The binder covers a strand-rich face of TonB, the energy transducer from Sandarakinorhabdus, together with the neighbouring loops. The surface mixes nonpolar side chains and exposed backbone with several arginines. All structures and binding outcomes here are computed, and none has been measured.

Target sequence: DPPVVAPPAPPAPPAPPAVAPQPATPKGRGNVFSDDDYPSASRAAEEEGVTRVSYVVGTDGRVTGCEVVQSSGFKRLDDATCSIIQRRFRFNPATRDGQPVPERKTQPVRWRLTN

Starting binder, 94 residues: GLSEEERRERFENFLFDQKEAILFRIETEEELERYLEEREEATEEQFEETEVTEEEFESAFEMQMAFLRPDPREEELFERQKERLLEMLRRARQ

Here is the predicted structure of the unmutated complex.
Amino acid sequence: DPPVVAPPAPPAPPAPPAVAPQPATPKGRGNVFSDDDYPSASRAAEEEGVTRVSYVVGTDGRVTGCEVVQSSGFKRLDDATCSIIQRRFRFNPATRDGQPVPERKTQPVRWRLTN
Amino acid sequence: GLSEEERRERFENFLFDQKEAILFRIETEEELERYLEEREEATEEQFEETEVTEEEFESAFEMQMAFLRPDPREEELFERQKERLLEMLRRARQ
Repeated sequence: DPPVVAPPAPPAPPAPPAVAPQPATPKGRGNVFSDDDYPSASRAAEEEGVTRVSYVVGTDGRVTGCEVVQSSGFKRLDDATCSIIQRRFRFNPATRDGQPVPERKTQPVRWRLTN
Repeated sequence: GLSEEERRERFENFLFDQKEAILFRIETEEELERYLEEREEATEEQFEETEVTEEEFESAFEMQMAFLRPDPREEELFERQKERLLEMLRRARQ
């Protein structure tokens, strides 16, 4: 008996489209600095300035590795900036190809006395 | 060359350095225009090198503004800065 010729295999389906990369975005409304965050000794000494920090939003949306890259001129203000960011900031993590990835951010923060 | 992260960081540092000039050294719109004109060629080179898009520029600009809390004079200068930098970005893309 002659062999049965199988039909040709169907063409492979097209590759799925790549998922567009997404940046980390703030999660909720808690990524803020308030007047209560001003260190009391810095307020009493009338310290002001701009701290520039660099930090990493991890794949769980929490901050890791906060560094001061430009000092305000006052260590207490600089330390407060990173402490608040590390303790309080939350994000939806960045994604690439649908997977969470870490993302480095740079942020200036101005300490100014309003009273 | 530079990685995508390094290009973004370089652009963001460049952008903030201009904002720092506004906060501490520039008081009038005329001073701002002179400052920007003096740096126009370097600014366009930065935009070409970093390959930043208008969407990325606007996002970074507004993120940097979030915690600077400018007074009304500073706000007017930052708005003018944004307009002028967007014009330069558009020219760099042509």

Each round makes one or two swaps in the parent, the best design so far.

## Round 1: Q64S and D71L

Introducing Q64S and D71L sharply decreases predicted affinity. In the parent, Q64 on helix 3 rests against target P108, while the loop residue D71 grazes target R112. The variant has no reliable docked structure. Serine may be too short to cover the proline, but the two swaps cannot be separated here.

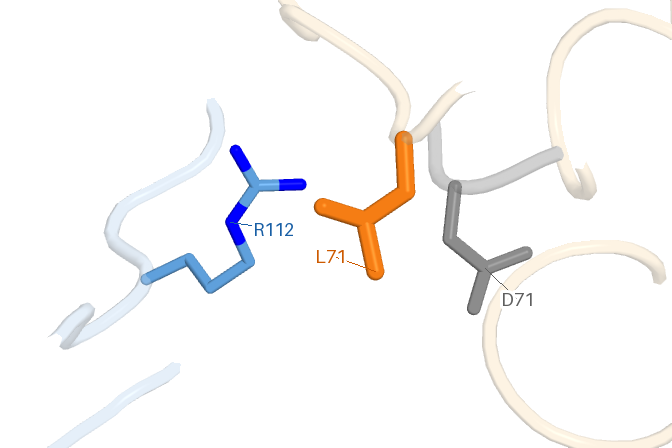
D71L beside target R112, with the old side chain gray, the new one orange and target residues blue. Only one of the repeated predictions is pictured each time, with dashes for its possible hydrogen bonds; some don't hold up in repeat predictions, and the text doesn't count them.

## Round 2: Q64I

Q64I is flagged for a large predicted affinity loss. The model cannot place this variant with confidence. Isoleucine is more hydrophobic than glutamine but branches close to the backbone, so the contact with target P108 may depend more on shape and reach than on greasiness.

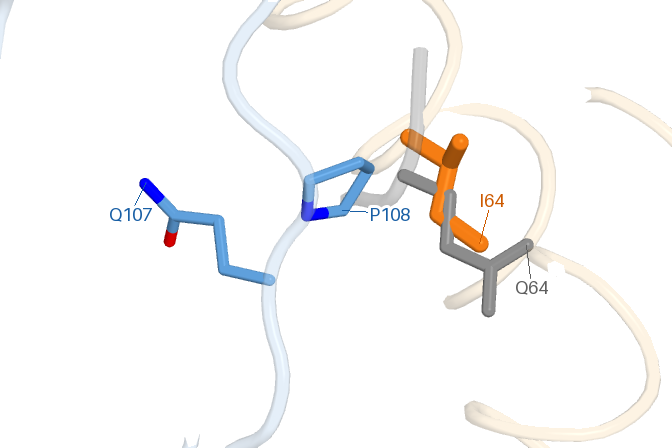
Q64I with target Q107 and P108.

## Round 3: Q46L and F67M

The binder with Q46L and F67M is expected to bind far less avidly than the parent. Q46, on helix 2, has no lasting contact with TonB. The loop residue F67 nestles among target N31, V32, F33, F89, Q107 and V109, and hydrogen-bonds to R110 backbone to backbone. No dependable complex emerges, plausibly because flexible methionine cannot replace a flat ring, although Q46L may contribute.

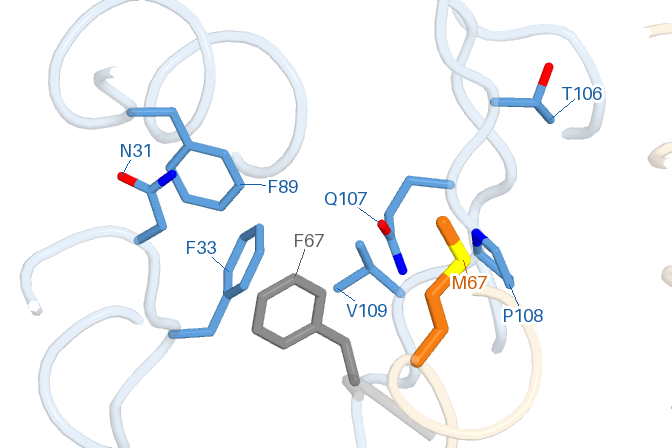
F67M, overlaid on the parent's pose, among target N31, F33, F89 and T106 to V109.

## Round 4: L23K and F67L

In the L23K and F67L variant, predicted binding is much weaker than in the parent. Docking is again uncertain. Leucine may underfill the F67 pocket, while lysine puts a positive charge on helix 1 where L23 brushes target V50 and R110. Either could be costly.

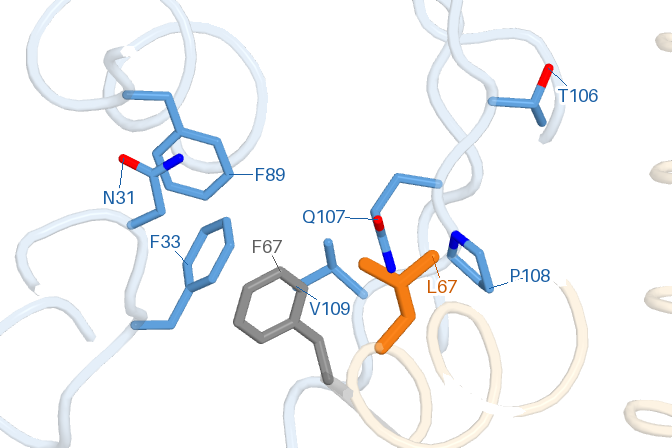
F67L, superposed on the parent's pose, among target N31, F33, F89 and T106 to V109.

## Round 5: F16D

The F16D variant's predicted affinity falls steeply. F16, on helix 1, lies against target V50, R52 and P108. Aspartate could in principle pair with the arginine, yet no credible binding mode appears. This patch seems to need a broad covering surface more than an opposite charge.

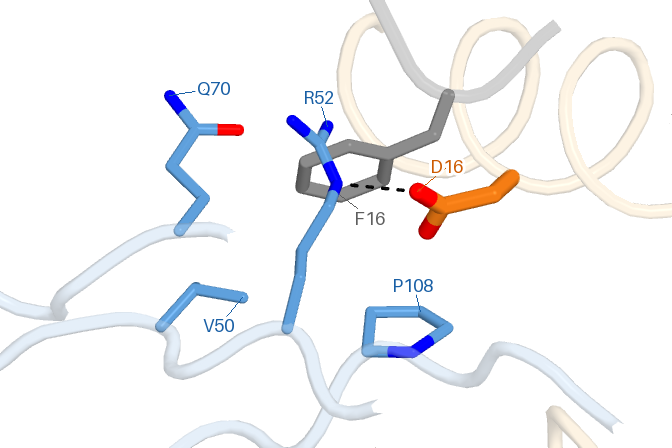
F16D with target V50, R52, Q70 and P108.

## Round 6: E5Q and D71L

Under E5Q and D71L, the modelled interface becomes weaker. On helix 1, the salt bridge from E5 to target R104 gives way to a hydrogen bond from Q5 to that residue's backbone. L71 now leans on target R112, but binder E74 loses its salt bridge to R112, and binder L68 its backbone hydrogen bond to target R110. The added packing apparently fails to repay these losses.

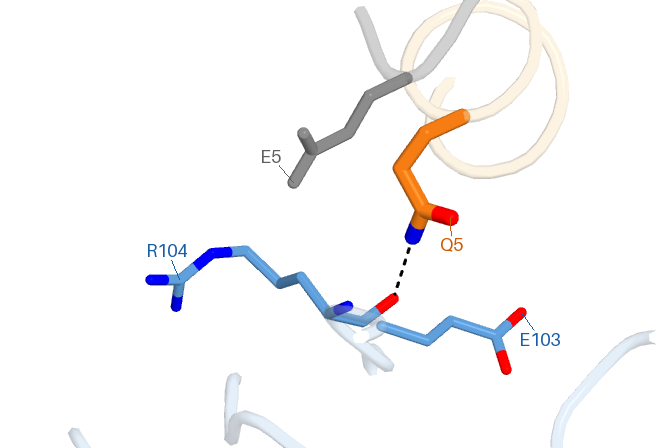
E5Q near target E103 and R104.

## Round 7: R8F and L68S

Introducing R8F and L68S greatly lowers predicted affinity. R8, on helix 1, only skims target E103, whereas the loop residue L68 covers target P108 and bonds through its backbone to R110. The variant's placement is unresolved. Serine could keep the backbone bond but offers little nonpolar cover, a likely though unisolated cause.

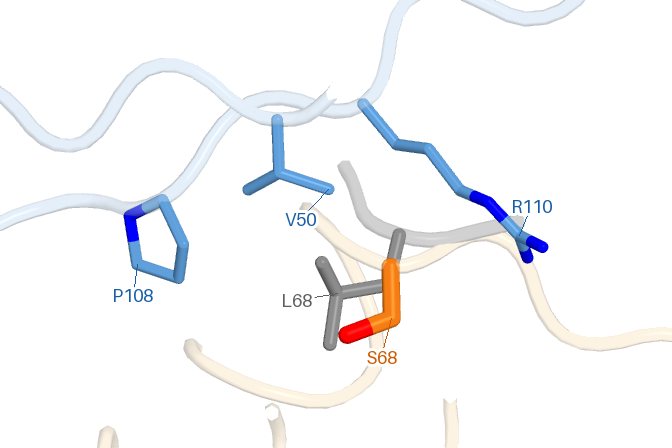
L68S, placed on the parent's pose, with target V50, P108 and R110.

## Round 8: E9S

E9S draws a flag for a large loss in computed affinity. E9, on helix 1, has only glancing contact with target T106, yet the variant finds no trustworthy fit. The contacts do not explain this result.

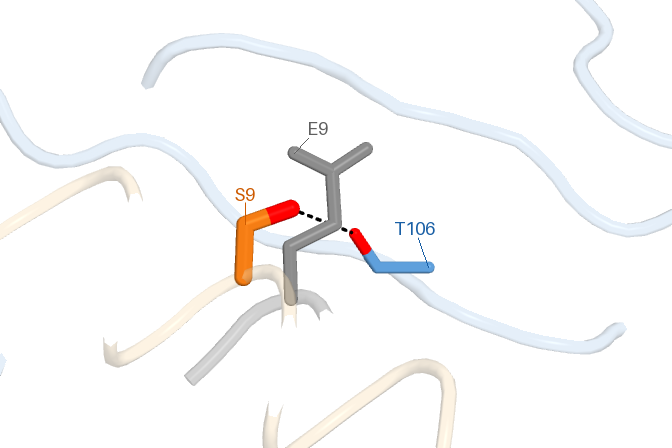
E9S beside target T106.

## Round 9: E5Y and N13L

With E5Y and N13L, the binder is predicted to hold TonB far less avidly. The swaps remove helix 1's salt bridge from E5 to target R104 and its hydrogen bond from N13 to target R52. Neither new side chain can recreate the original interaction, which may be why no convincing complex forms.

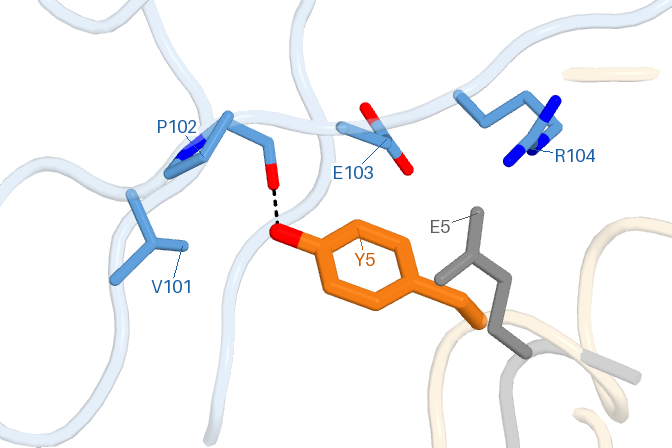
E5Y near target V101, P102, E103 and R104.

## Round 10: M63H

In the M63H variant, predicted binding is much stronger than in the parent. M63, on helix 3, contributes a backbone hydrogen bond to target Q107. Histidine keeps it, packs against Q107, and adds hydrogen bonds to Q107 and the backbone of target T106. A compact ring with polar nitrogens appears well suited to this exposed strand.

Elsewhere, binder D71 settles against target R112, while the salt bridges from binder E5 to target R104 and binder D17 to target R52 disappear, suggesting they are dispensable. M63H is carried forward.

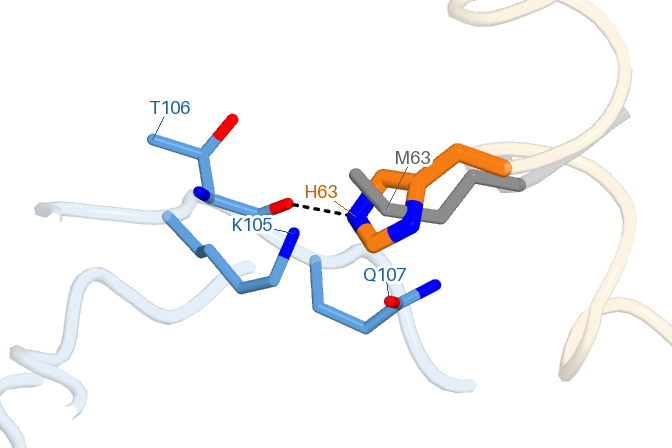
M63H with target K105, T106 and Q107.

## Round 11: H63N and Q64Y

With H63N and Q64Y, computed affinity drops heavily. No well-defined complex remains. Asparagine can hydrogen-bond but lacks the ring that lies on target Q107, and tyrosine may crowd target P108. Their separate effects are unknown.

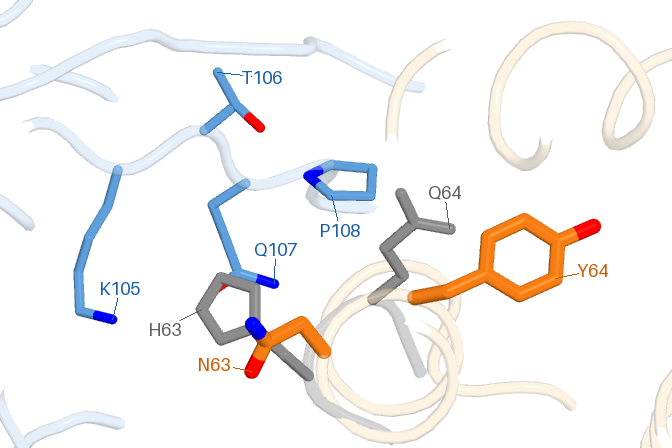
H63N and Q64Y, overlaid on the parent's pose, with target K105 to P108.

## Round 12: E20P and E74P

Under E20P and E74P, the interface is expected to become far weaker. In the parent, E20 on helix 1 hydrogen-bonds to target Q70, and E74 on helix 4 pairs with target R110 and R112. Proline removes both carboxylates and can disrupt helices, so the uncertain docking could reflect lost contacts, a distorted fold or both.

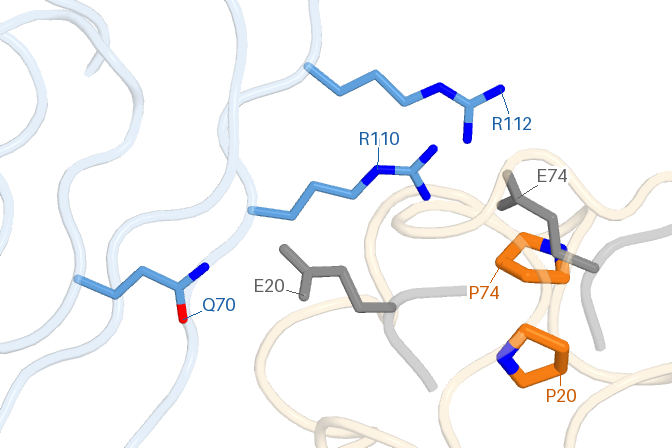
E74P and E20P, superposed on the parent's pose, with target Q70, R110 and R112.

## Round 13: R7K and D71T

Introducing R7K and D71T increases predicted affinity. Position 7, on helix 1, has no persistent target contact before or after. D71 packs and forms a salt bridge with target R112, whereas T71 only brushes R110 and R112; binder E74 also loses its bridge to R112. The contacts do not account for the gain, and neither swap can take sole credit. Both are carried forward.

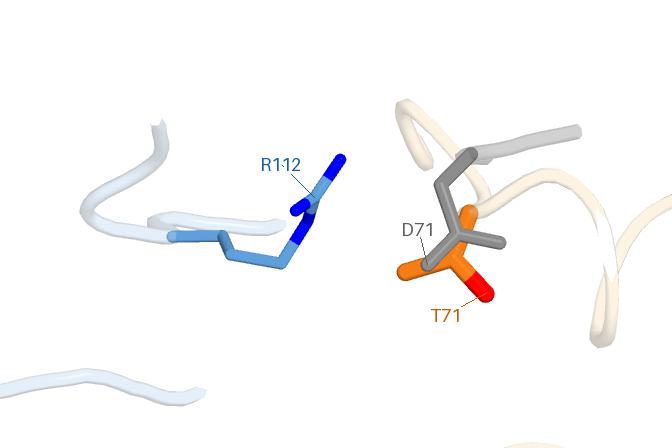
D71T beside target R112.

## Round 14: H63Q and F67N

H63Q with F67N is flagged for a steep predicted affinity loss. The model settles on no reliable arrangement. Glutamine replaces the ring against target Q107, while asparagine brings a small polar group to the pocket lined by target F33, F89 and V109. Both changes plausibly cost packing.

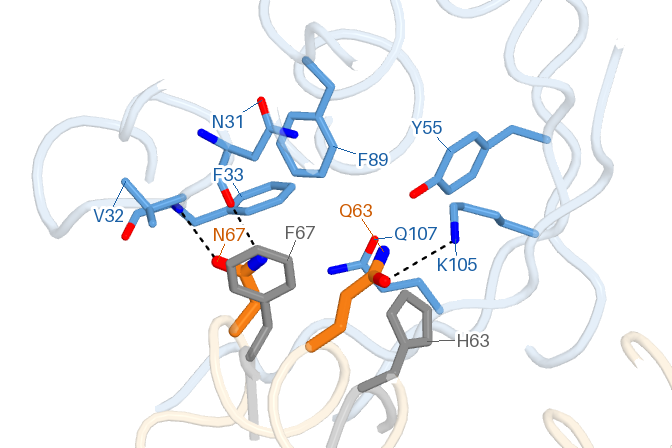
F67N and H63Q with target N31, V32, F33, Y55, F89, K105 and Q107.

## Round 15: R8L and F67Y

The binder with R8L and F67Y is expected to bind much less avidly than the parent. L8 gives up the faint contact of R8 with target E103. Y67 stays in the pocket, keeps the backbone bond to target R110 and gains a hydrogen bond to the backbone of target N31. However, it loses touch with target V32, and binder H63 loses its backbone bond to target Q107. The hydroxyl may shift a snug fit, though R8L could share responsibility.

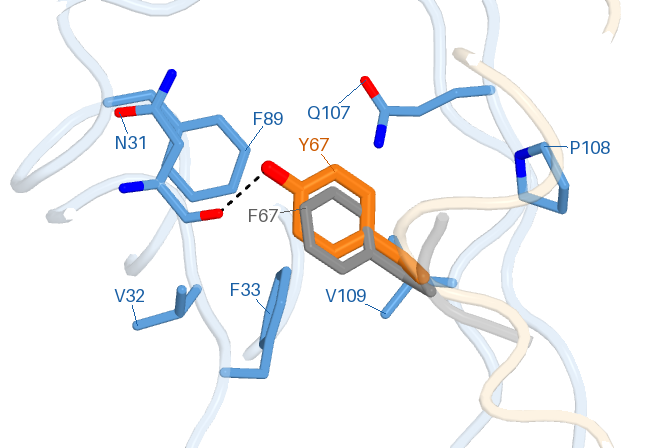
F67Y among target N31, V32, F33, F89, Q107, P108 and V109.

## Round 16: E9Q and F16Y

In the E9Q and F16Y variant, modelled binding is stronger than in the parent. Q9 lightly touches target T106, where the parent's E9 makes no sustained contact. Y16 keeps an aromatic ring on target R52 and P108 but no longer packs against V50. Retaining the ring may explain why tyrosine is tolerated where aspartate is not, but the source of the gain is unclear. Both swaps are kept.

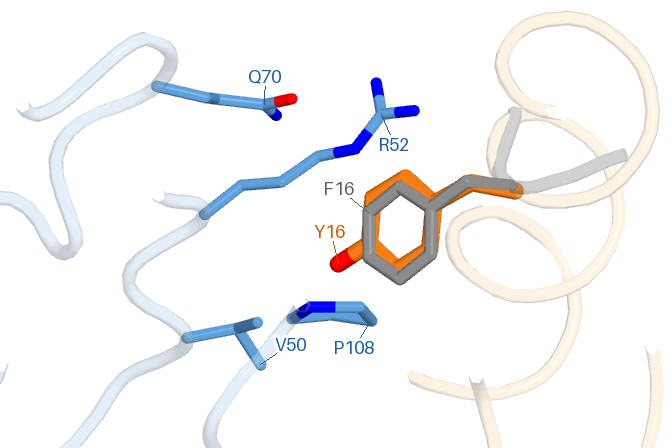
F16Y with target V50, R52, Q70 and P108.

## What TonB wants from a binder

The best design carries R7K, E9Q, F16Y, M63H and D71T. It forms a confidently modelled interface and is predicted to bind far better than the starting binder.

Final sequence: GLSEEEKRQRFENFLYDQKEAILFRIETEEELERYLEEREEATEEQFEETEVTEEEFESAFEHQMAFLRPTPREEELFERQKERLLEMLRRARQ

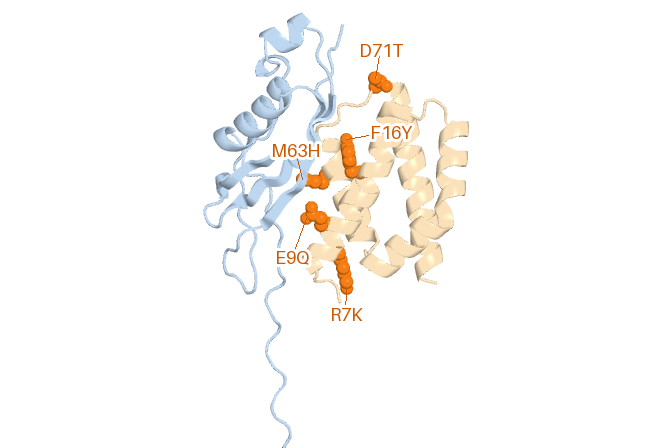
The final complex, with TonB pale blue, the binder pale orange and the side chains that differ from the start as orange spheres.

The predictions favor phenylalanine at binder position 67, in the pocket around target F33, F89 and V109, and histidine at 63, bonding along target T106 and Q107. M63H is the only gain traced to a single swap. Target P108 is best served by binder Q64, L68 and an aromatic ring at 16, which also covers target R52. Binder F24 covers target V50 in the final model.

Around this core, the binder backbone at 67 to 69 bonds to target R110 and R112. Polar side chains complete the rim: binder N13 meets target R52, E20 meets Q70, R69 meets D35, and E74 meets R110. More salt bridges are not necessarily better, since two of the improved variants shed some.

The predictions argue against aspartate at binder position 16, isoleucine at 64 and serine at 9. On the weaker evidence of paired swaps, they also discourage replacing H63 or F67, shrinking L68, or putting proline into the contact helices.